# Replacements in a nanobody against SecB

The target is the bacterial protein-export protein SecB: MSEAQQPQASFQIEKIYVKDISLEIPNAPQAFMQQAQPQVEVQINTASSQFADVYFEVTVSATVTARAEERTLFLAEAVQAGIFSVRNVPTEELDPLLGVACPTILYPYLRETISDLIARGGFPPVLLSAISFEALYMQRLQQRQQQQQQQQQQQQQQGGEGPRIEVAR

The starting binder is a nanobody (VHH): QVQLQESGGGLVQPGGSLRLSCAASGDVSSILLIGWYRQSPGKQRELVATIFAGGGAYHVYSVKGRFTISRENAKNAWYLQMNSLKPEDTGVYYCHAILLGTPGSWGQGTQVTVSS

The two are predicted to dock like this:
Amino acid sequence: MSEAQQPQASFQIEKIYVKDISLEIPNAPQAFMQQAQPQVEVQINTASSQFADVYFEVTVSATVTARAEERTLFLAEAVQAGIFSVRNVPTEELDPLLGVACPTILYPYLRETISDLIARGGFPPVLLSAISFEALYMQRLQQRQQQQQQQQQQQQQQGGEGPRIEVAR
Amino acid sequence: QVQLQESGGGLVQPGGSLRLSCAASGDVSSILLIGWYRQSPGKQRELVATIFAGGGAYHVYSVKGRFTISRENAKNAWYLQMNSLKPEDTGVYYCHAILLGTPGSWGQGTQVTVSS
């Protein structure tokens, strides 16, 4: 038996870039007169898209909102992107590469971009926390299974006695 | 380049246990994930479990609760603990590494036979 029948997988970074950034300070200059500690909310999202045969764009975005005494101090957004080439990867490993490995590579760039962006607005920088994209990926898998189970339950309730769930091959 | 070598296969009766090892040589710093795969006679190679560089692990449904993938941080070694083995678990087991910026690597495989 020969490994020559098993083409080697490859995974490479082709480009890393900021796809979108924005900073809004809607209540300047009064926002700079606040002395209360701001409440900071952070939302992180990931996405991927295949745009050519072996090429994928992966994005990690952050939305940071700072408020004090019900006044918005700033709204900062950044979309960190990368282009990755993926060849001869077993089908089952593509989704975790795009959902875990790629965001993990991109996140340090996003952290720096967000920190710099907020500092350019005249505010103390916000340091995004470490994130386990492995944990987020596993949460998404669990949510997909729960949605599938809920859809099958709805089909059984709507159709009365529904079919049994068939085991995948 | 990374080279992988599996060990720990063998003949076992149904309900038995085996522990497979995957040892890596070379520069392992760019490994993004390790997957265990199996190939049953006459079938295509299929994923069994994956472990990410950060330590998170995923097992396919058919082996969840029976198999556990793990990593020994002090060594360049990954393991597949297989409990409650069934005849349908019979096959050649391979470890596979996906690396950043260099070609991925397969091990040579280790035979697991579950038979009474």

Numbering runs sequentially along each chain rather than following an antibody scheme. The binder's CDR1 and CDR3 cover a hydrophobic patch formed by SecB's strand residues F11 and I13 and helical residues L97, A101 and I105. CDR3 also makes backbone hydrogen bonds with SecB A9 and F11. CDR2 meets the SecB helix bearing E134, Y137, M138 and L141, while the framework lies against SecB P90, E92 and E93.

All structures and binding effects here are computed, and none is measured. Each design is built on the best one so far, the incumbent, and compared with it.

## L100R/G104N

Is the L100R/G104N variant predicted to bind SecB more tightly than the starting design? No; predicted binding is far weaker.

In CDR3, L100 rests against SecB F11, I13 and I105, and G104 hydrogen-bonds to the backbone of SecB A9. The variant has no reliable placement on the target. Arginine's charge plausibly suits that greasy patch poorly, although the two replacements cannot be separated.

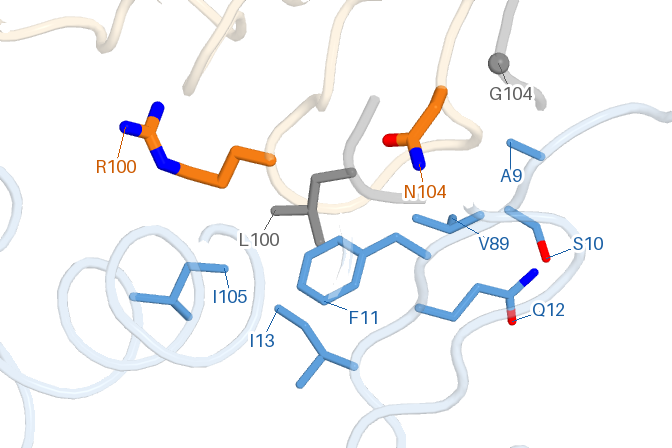
L100R/G104N near SecB A9, F11, I13 and I105, with old side chains in gray, new ones in orange and target residues in blue. In every panel, a dashed line is a polar contact in that particular model; some don't hold up in repeat predictions, and the text doesn't count them.

## G54N/I98M

Should G54N/I98M be considered a downgrade from the incumbent? Yes, a large predicted downgrade.

The backbone of G54 in CDR2 bonds to SecB E134, while I98 in CDR3 fits against SecB V89, E93 and L97. No dependable complex emerges after the change. The loop may need glycine's flexibility, or methionine may fit less snugly than branched isoleucine.

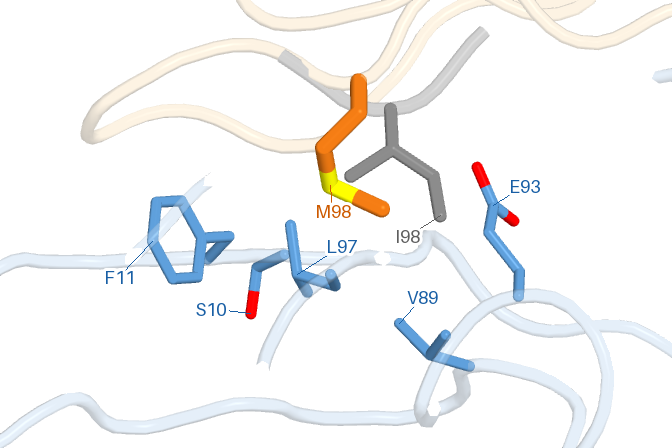
I98M beside SecB V89, E93 and L97.

## L100T/T102H

Does L100T/T102H reduce how well the binder holds onto SecB? Yes, the modelled hold is reduced.

Of leucine's partners, SecB F11, I13 and I105, the shorter T100 reaches only I13. Nearby in CDR3, H102 grazes SecB A9 and S10, where threonine grazed A9. Binder L33 also loses SecB E93, and G56 loses its bond to SecB E134. The likeliest reading is that position 100 needs a longer nonpolar side chain.

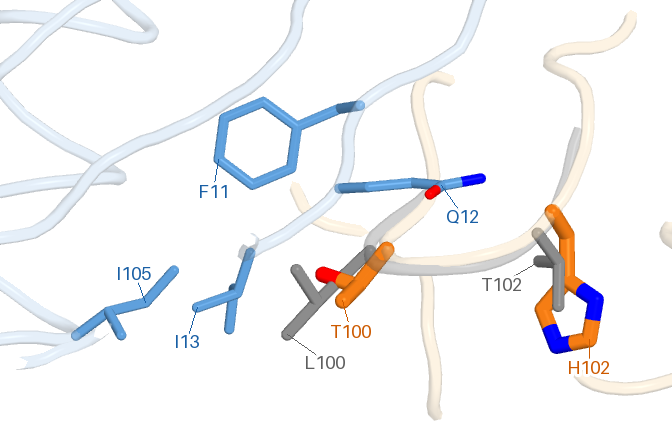
L100T/T102H with SecB F11, Q12, I13 and I105.

## L32W/G101K

Is it true that L32W/G101K would leave binding unaffected? No, binding is expected to drop sharply.

CDR1's L32 nestles among SecB F11, L97 and A101, and CDR3's G101 pairs backbone to backbone with SecB F11. The variant's position on the target is uncertain. Tryptophan may be too bulky for leucine's place, and lysine may disturb the backbone pairing.

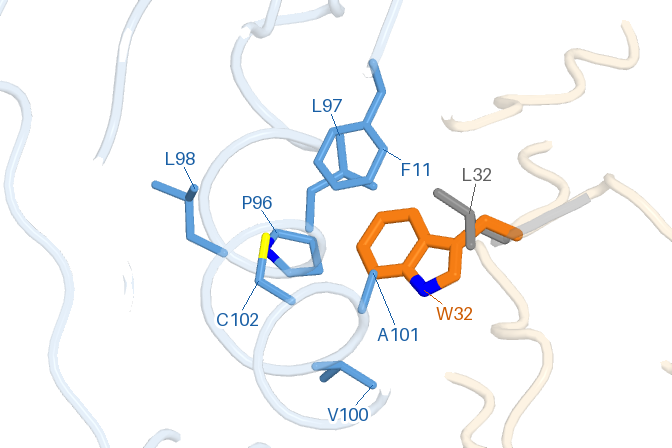
L32W, laid onto the earlier design's pose, among SecB F11, L97, V100 and A101.

## L33H/L99R

Is L33H/L99R harmful or helpful? Very harmful, by prediction.

L33 in CDR1 lies against SecB E93 and L97, whereas L99 in CDR3 only brushes SecB F11. With both replaced, no convincing binding mode remains. Polar histidine may be a poor partner for SecB L97, but the arginine could contribute too.

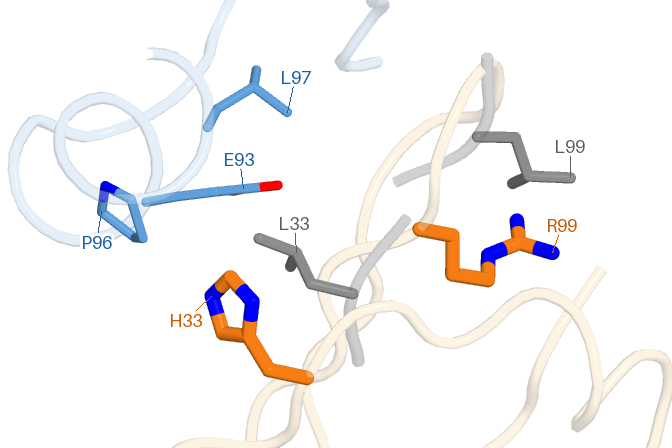
L33H/L99R with SecB E93, P96 and L97.

## L99F/T102Q

Does L99F/T102Q impair binding to SecB? No, it improves predicted binding.

Both CDR3 positions sit at the fringe of the interface. Before and after, residue 99 merely skims SecB F11 and residue 102 skims SecB A9, so the contacts do not explain the gain. This design becomes the incumbent, carrying both replacements forward.

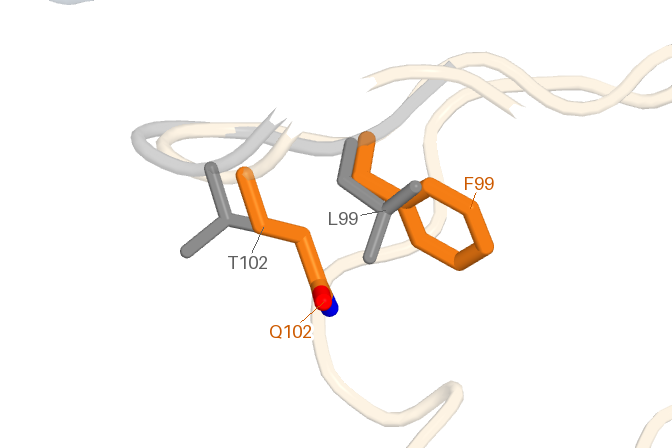
L99F/T102Q, with no SecB residue close enough to be drawn.

## L33F/F52L

Does the L33F/F52L variant bind more tightly than the incumbent? No; computed binding is much weaker.

F33 keeps leucine's contacts with SecB P96 and L97 but trades E93 for A101. In CDR2, F52 spans SecB P96, V100, E134, Y137 and M138, while L52 touches only E134. Binder L32 also loses SecB L97, and binder H96 loses SecB P90. The ring at 33 may displace its neighbours, though this pair alone cannot show that.

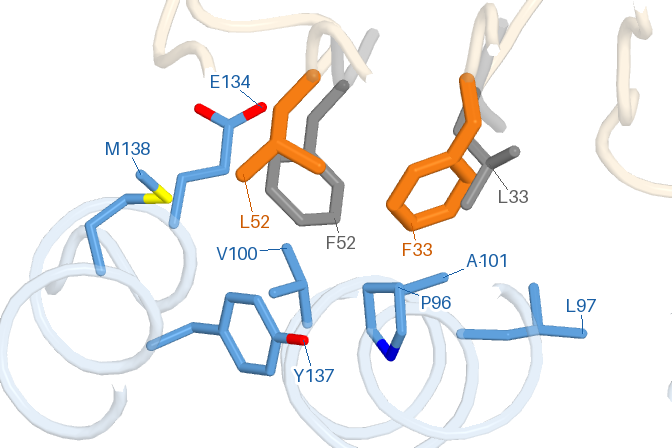
L33F/F52L with SecB P96, L97, A101, E134 and Y137.

## G35M/G56L

Would G35M/G56L count as a downgrade? Yes, the prediction is a steep one.

G35, at the end of CDR1, is in slight contact with SecB E93, and the backbone of G56 in CDR2 bonds to SecB E134. The variant cannot be placed with confidence. Both replacements add bulk where there was no side chain, so crowding at either is conceivable.

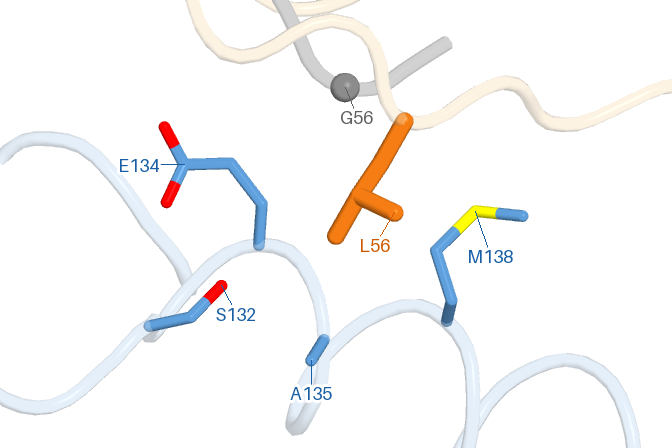
G56L near SecB E134, A135 and M138.

## S30N/F52L

Does S30N/F52L loosen the binder's hold? No, the predicted hold becomes firmer.

Residue 30 in CDR1 has no lasting contact with SecB in either form. L52 retains SecB P96 and E134 but gives up V100, Y137 and M138, and framework W106 loses SecB P90. These thinner contacts do not account for the improvement. They do show that leucine is acceptable at 52, which points to L33F as the trouble in L33F/F52L. This design is the new incumbent.

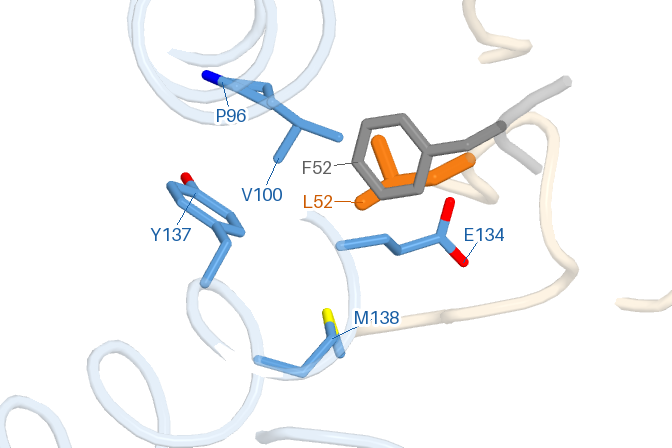
F52L facing SecB P96, V100, E134, Y137 and M138.

## G55Q/G104Q

Would G55Q/G104Q leave binding as it is? No, modelled binding falls a long way.

Both glycines bond through their backbones, G55 in CDR2 to SecB E134 and G104 in CDR3 to SecB A9. The variant yields no trustworthy complex. Glutamine allows fewer backbone shapes than glycine, which might unsettle either loop.

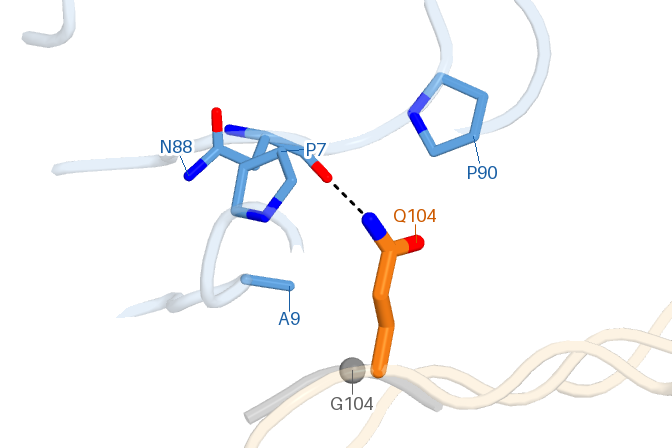
G104Q near SecB P7, A9, N88 and P90.

## L32F/L52F

Is L32F/L52F harmful or helpful? Strongly harmful, the prediction suggests.

Binder L32 contacts SecB F11, L97 and A101, and binder L52 contacts SecB P96 and E134. With two phenylalanines, no clear binding arrangement is found. Earlier designs dock with F52, so suspicion falls mainly on position 32, where a ring again appears to fit badly.

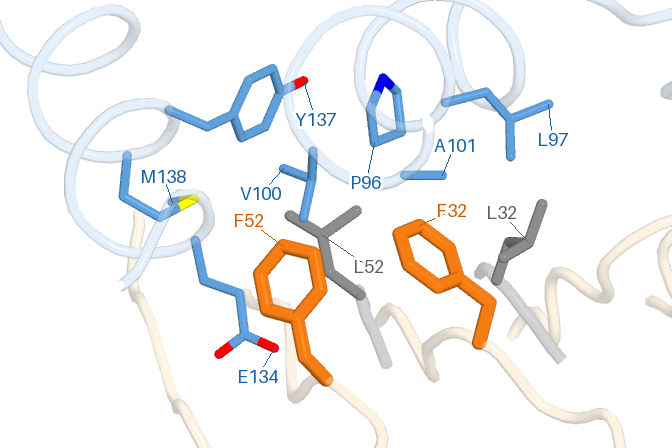
L32F/L52F with SecB P96, L97, A101, E134 and Y137.

## G56L/Y58N

Does G56L/Y58N impair binding? Yes, predicted binding is impaired.

L56 preserves the backbone bond to SecB E134 and adds packing against E134, Y137 and M138. Further along CDR2, N58 gives up tyrosine's contacts with SecB M138 and L141. Elsewhere, binder L52 swaps SecB E134 for V100, L100 gains SecB Q12, and L32 loses SecB A101.

Losing nonpolar cover at 58 may outweigh the additions. Since L56 can dock, G35M now looks the likelier problem in G35M/G56L.

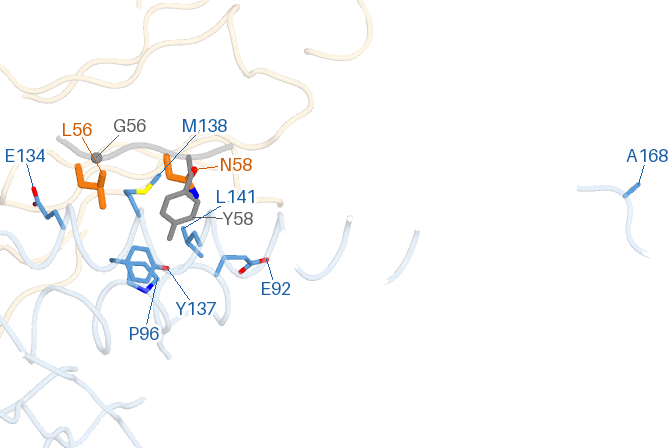
G56L/Y58N with SecB E134, Y137, M138 and L141.

## Y58V/G104M

Does the Y58V/G104M variant bind SecB more tightly? No, computed binding is essentially unchanged.

V58 keeps SecB L141 but loses M138. M104 lacks glycine's backbone bond to SecB A9 and only grazes Q8. Meanwhile, binder T50 gains packing and a hydrogen bond with SecB E93, and L52 reaches SecB Y137. Gains and losses may cancel, and a small nonpolar residue seems adequate at 58. The incumbent stays.

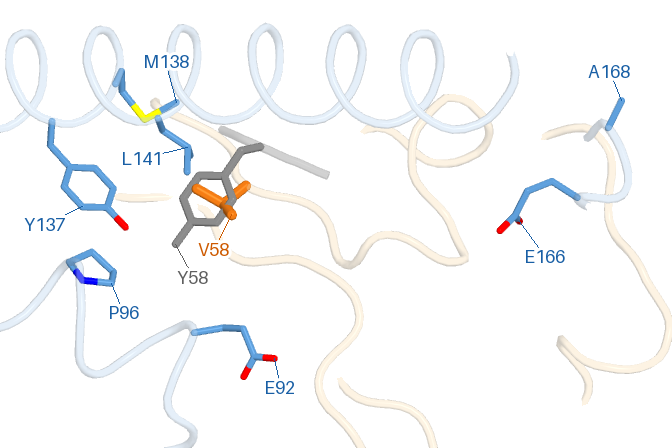
Y58V beside SecB Y137, M138 and L141.

## A57R/P103T

Should A57R/P103T be considered a downgrade? No, it is predicted to be essentially a lateral move.

In CDR2, arginine makes the same glancing contact with SecB M138 as alanine. In CDR3, threonine leans on SecB Q8 as proline does. These edge positions appear tolerant, but neither replacement is carried forward.

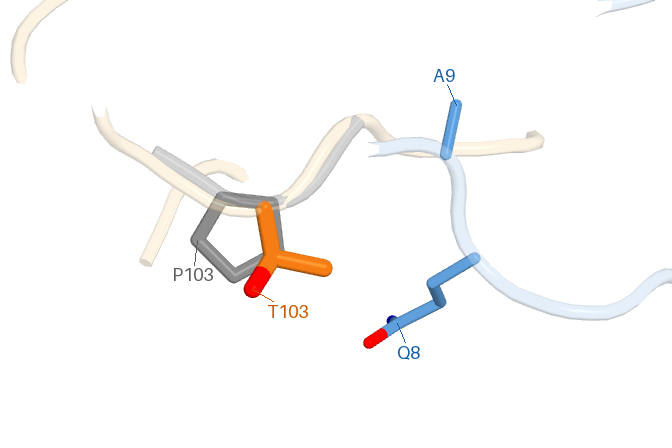
P103T next to SecB Q8 and A9.

## G54Y/G104I

Does G54Y/G104I reduce the binder's hold on SecB? Yes, the expected hold is greatly reduced.

The replaced glycines supply backbone bonds, G54 to SecB E134 and G104 to SecB A9, and the variant has no credible placement. Both designs that alter G54 fare badly, whereas 104 accepts methionine. This hints that 54 needs glycine, although branched isoleucine could also hinder CDR3.

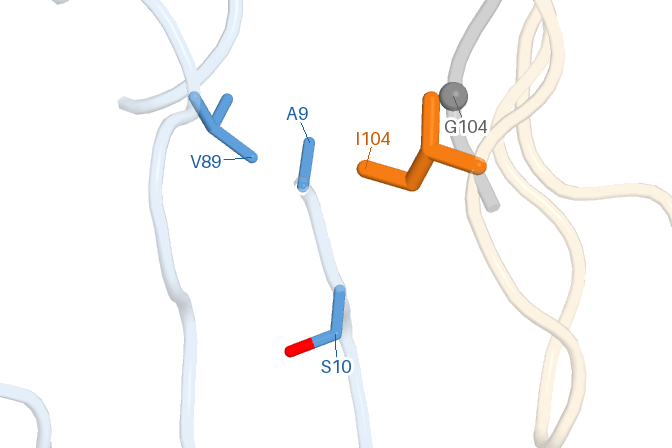
G104I near SecB A9, S10 and V89.

## L32M/G104Y

Is it true that L32M/G104Y would leave binding unaffected? No, binding is predicted to rise.

M32 keeps leucine's contacts with SecB F11, L97 and A101, and Y104 keeps the backbone bond to SecB A9. Binder Y58 gains SecB Y137, I98 gains SecB F11, and L100 gains SecB Q12, while R45 loses SecB Q6 and L52 loses SecB P96.

Flexible methionine may adapt to the patch where rings cannot, and the bond at 104 evidently does not require glycine. Neither replacement can take sole credit, and both enter the new incumbent.

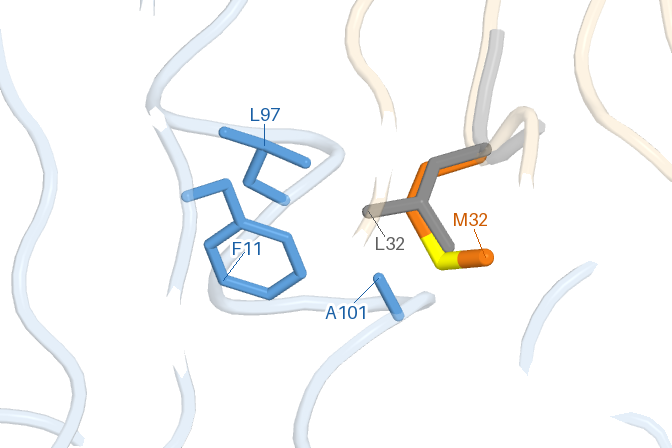
L32M against SecB F11, L97 and A101.

## G101N/S105Q

Is G101N/S105Q harmful or helpful? Harmful, according to the prediction.

In CDR3, N101 maintains the backbone pairing with SecB F11 and adds a bond to the backbone of I13. Q105 only rests against SecB Q8, to which serine hydrogen-bonds. Binder R45 and L52 regain SecB Q6 and P96, but binder Y58, H96 and L100 lose SecB Y137, P90 and Q12, respectively. The new bond apparently does not repay the losses.

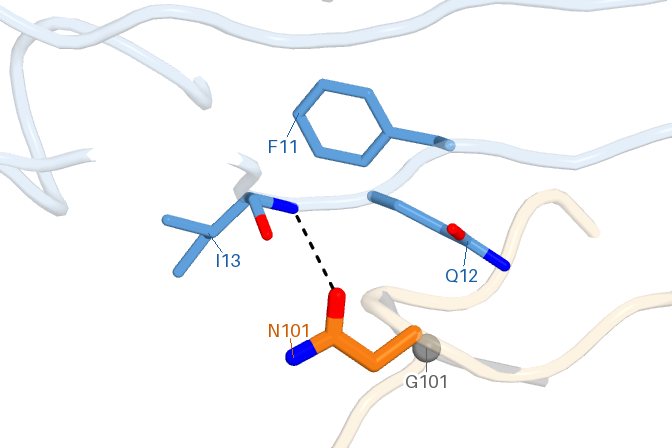
G101N beside SecB F11, Q12 and I13.

## L33F/L52F

Does L33F/L52F impair binding to SecB? Yes, modelled binding is severely impaired.

F33 touches SecB E93, P96 and L97, as leucine does. F52 extends beyond SecB E134 to P96, V100, Y137 and M138, and binder H96 gains packing and a hydrogen bond with SecB E93. However, M32 loses SecB L97, G55 its bond to SecB E134, and Y58 its contact with SecB Y137.

Both designs containing F33 separate binder residue 32 from SecB L97, whichever residue occupies 52. That suggests the ring disturbs how CDR1 sits.

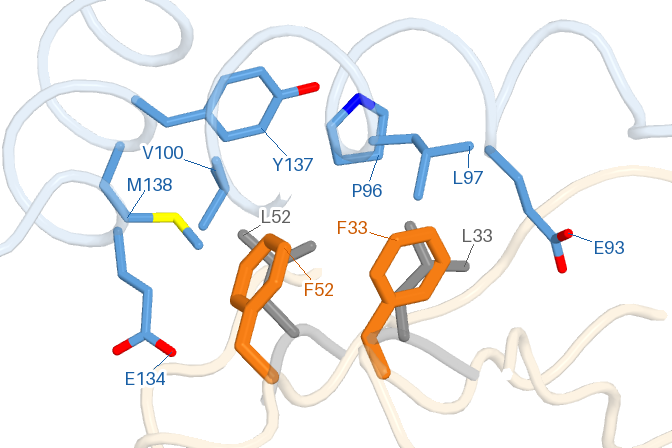
L33F/L52F with SecB E93, P96, L97, E134 and Y137.

## The resulting design

The best design overall is S30N/L32M/F52L/L99F/T102Q/G104Y, with a confidently modelled interface and far better predicted binding than the start: QVQLQESGGGLVQPGGSLRLSCAASGDVSNIMLIGWYRQSPGKQRELVATILAGGGAYHVYSVKGRFTISRENAKNAWYLQMNSLKPEDTGVYYCHAIFLGQPYSWGQGTQVTVSS

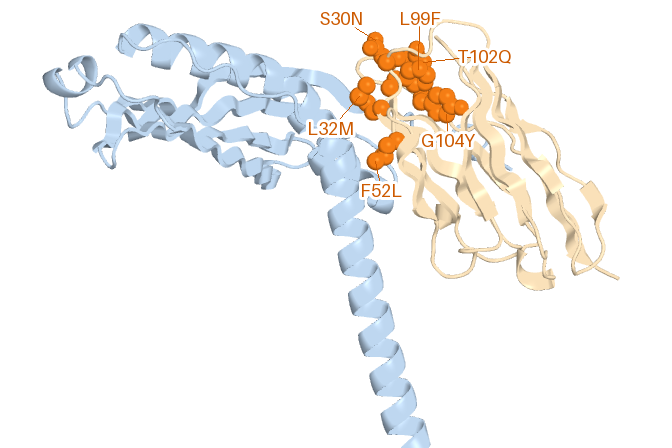
The final complex, with SecB in pale blue, the binder in pale orange and the side chains that differ from the start as orange spheres.

## What SecB wants from a binder

The predictions favor aliphatic side chains over SecB's F11, I13, L97, A101 and I105 patch: methionine or leucine at binder position 32, leucine at 33 and 100, and isoleucine at 98. Around them, framework Y37 and CDR2's T50 hydrogen-bond to SecB E93.

They also favor preserving backbone bonds, from the CDR2 glycines at 54 to 56 to SecB E134, and from binder positions 101 and 104 to SecB F11 and A9. Tyrosine serves at 104, and serine at 105 bonds to SecB Q8. Position 58 appears to need a hydrophobic surface for SecB L141, while leucine suffices at 52. F99 and Q102 accompany a predicted gain despite little contact, and 57 and 103 seem permissive.

The predictions disfavor rings at 32 and 33, polar or charged residues at 100, and replacing the glycines at 35, 54, 55 or 101. Because every replacement comes in a pair, these preferences are inferences, and extra contacts alone are a poor guide to predicted binding.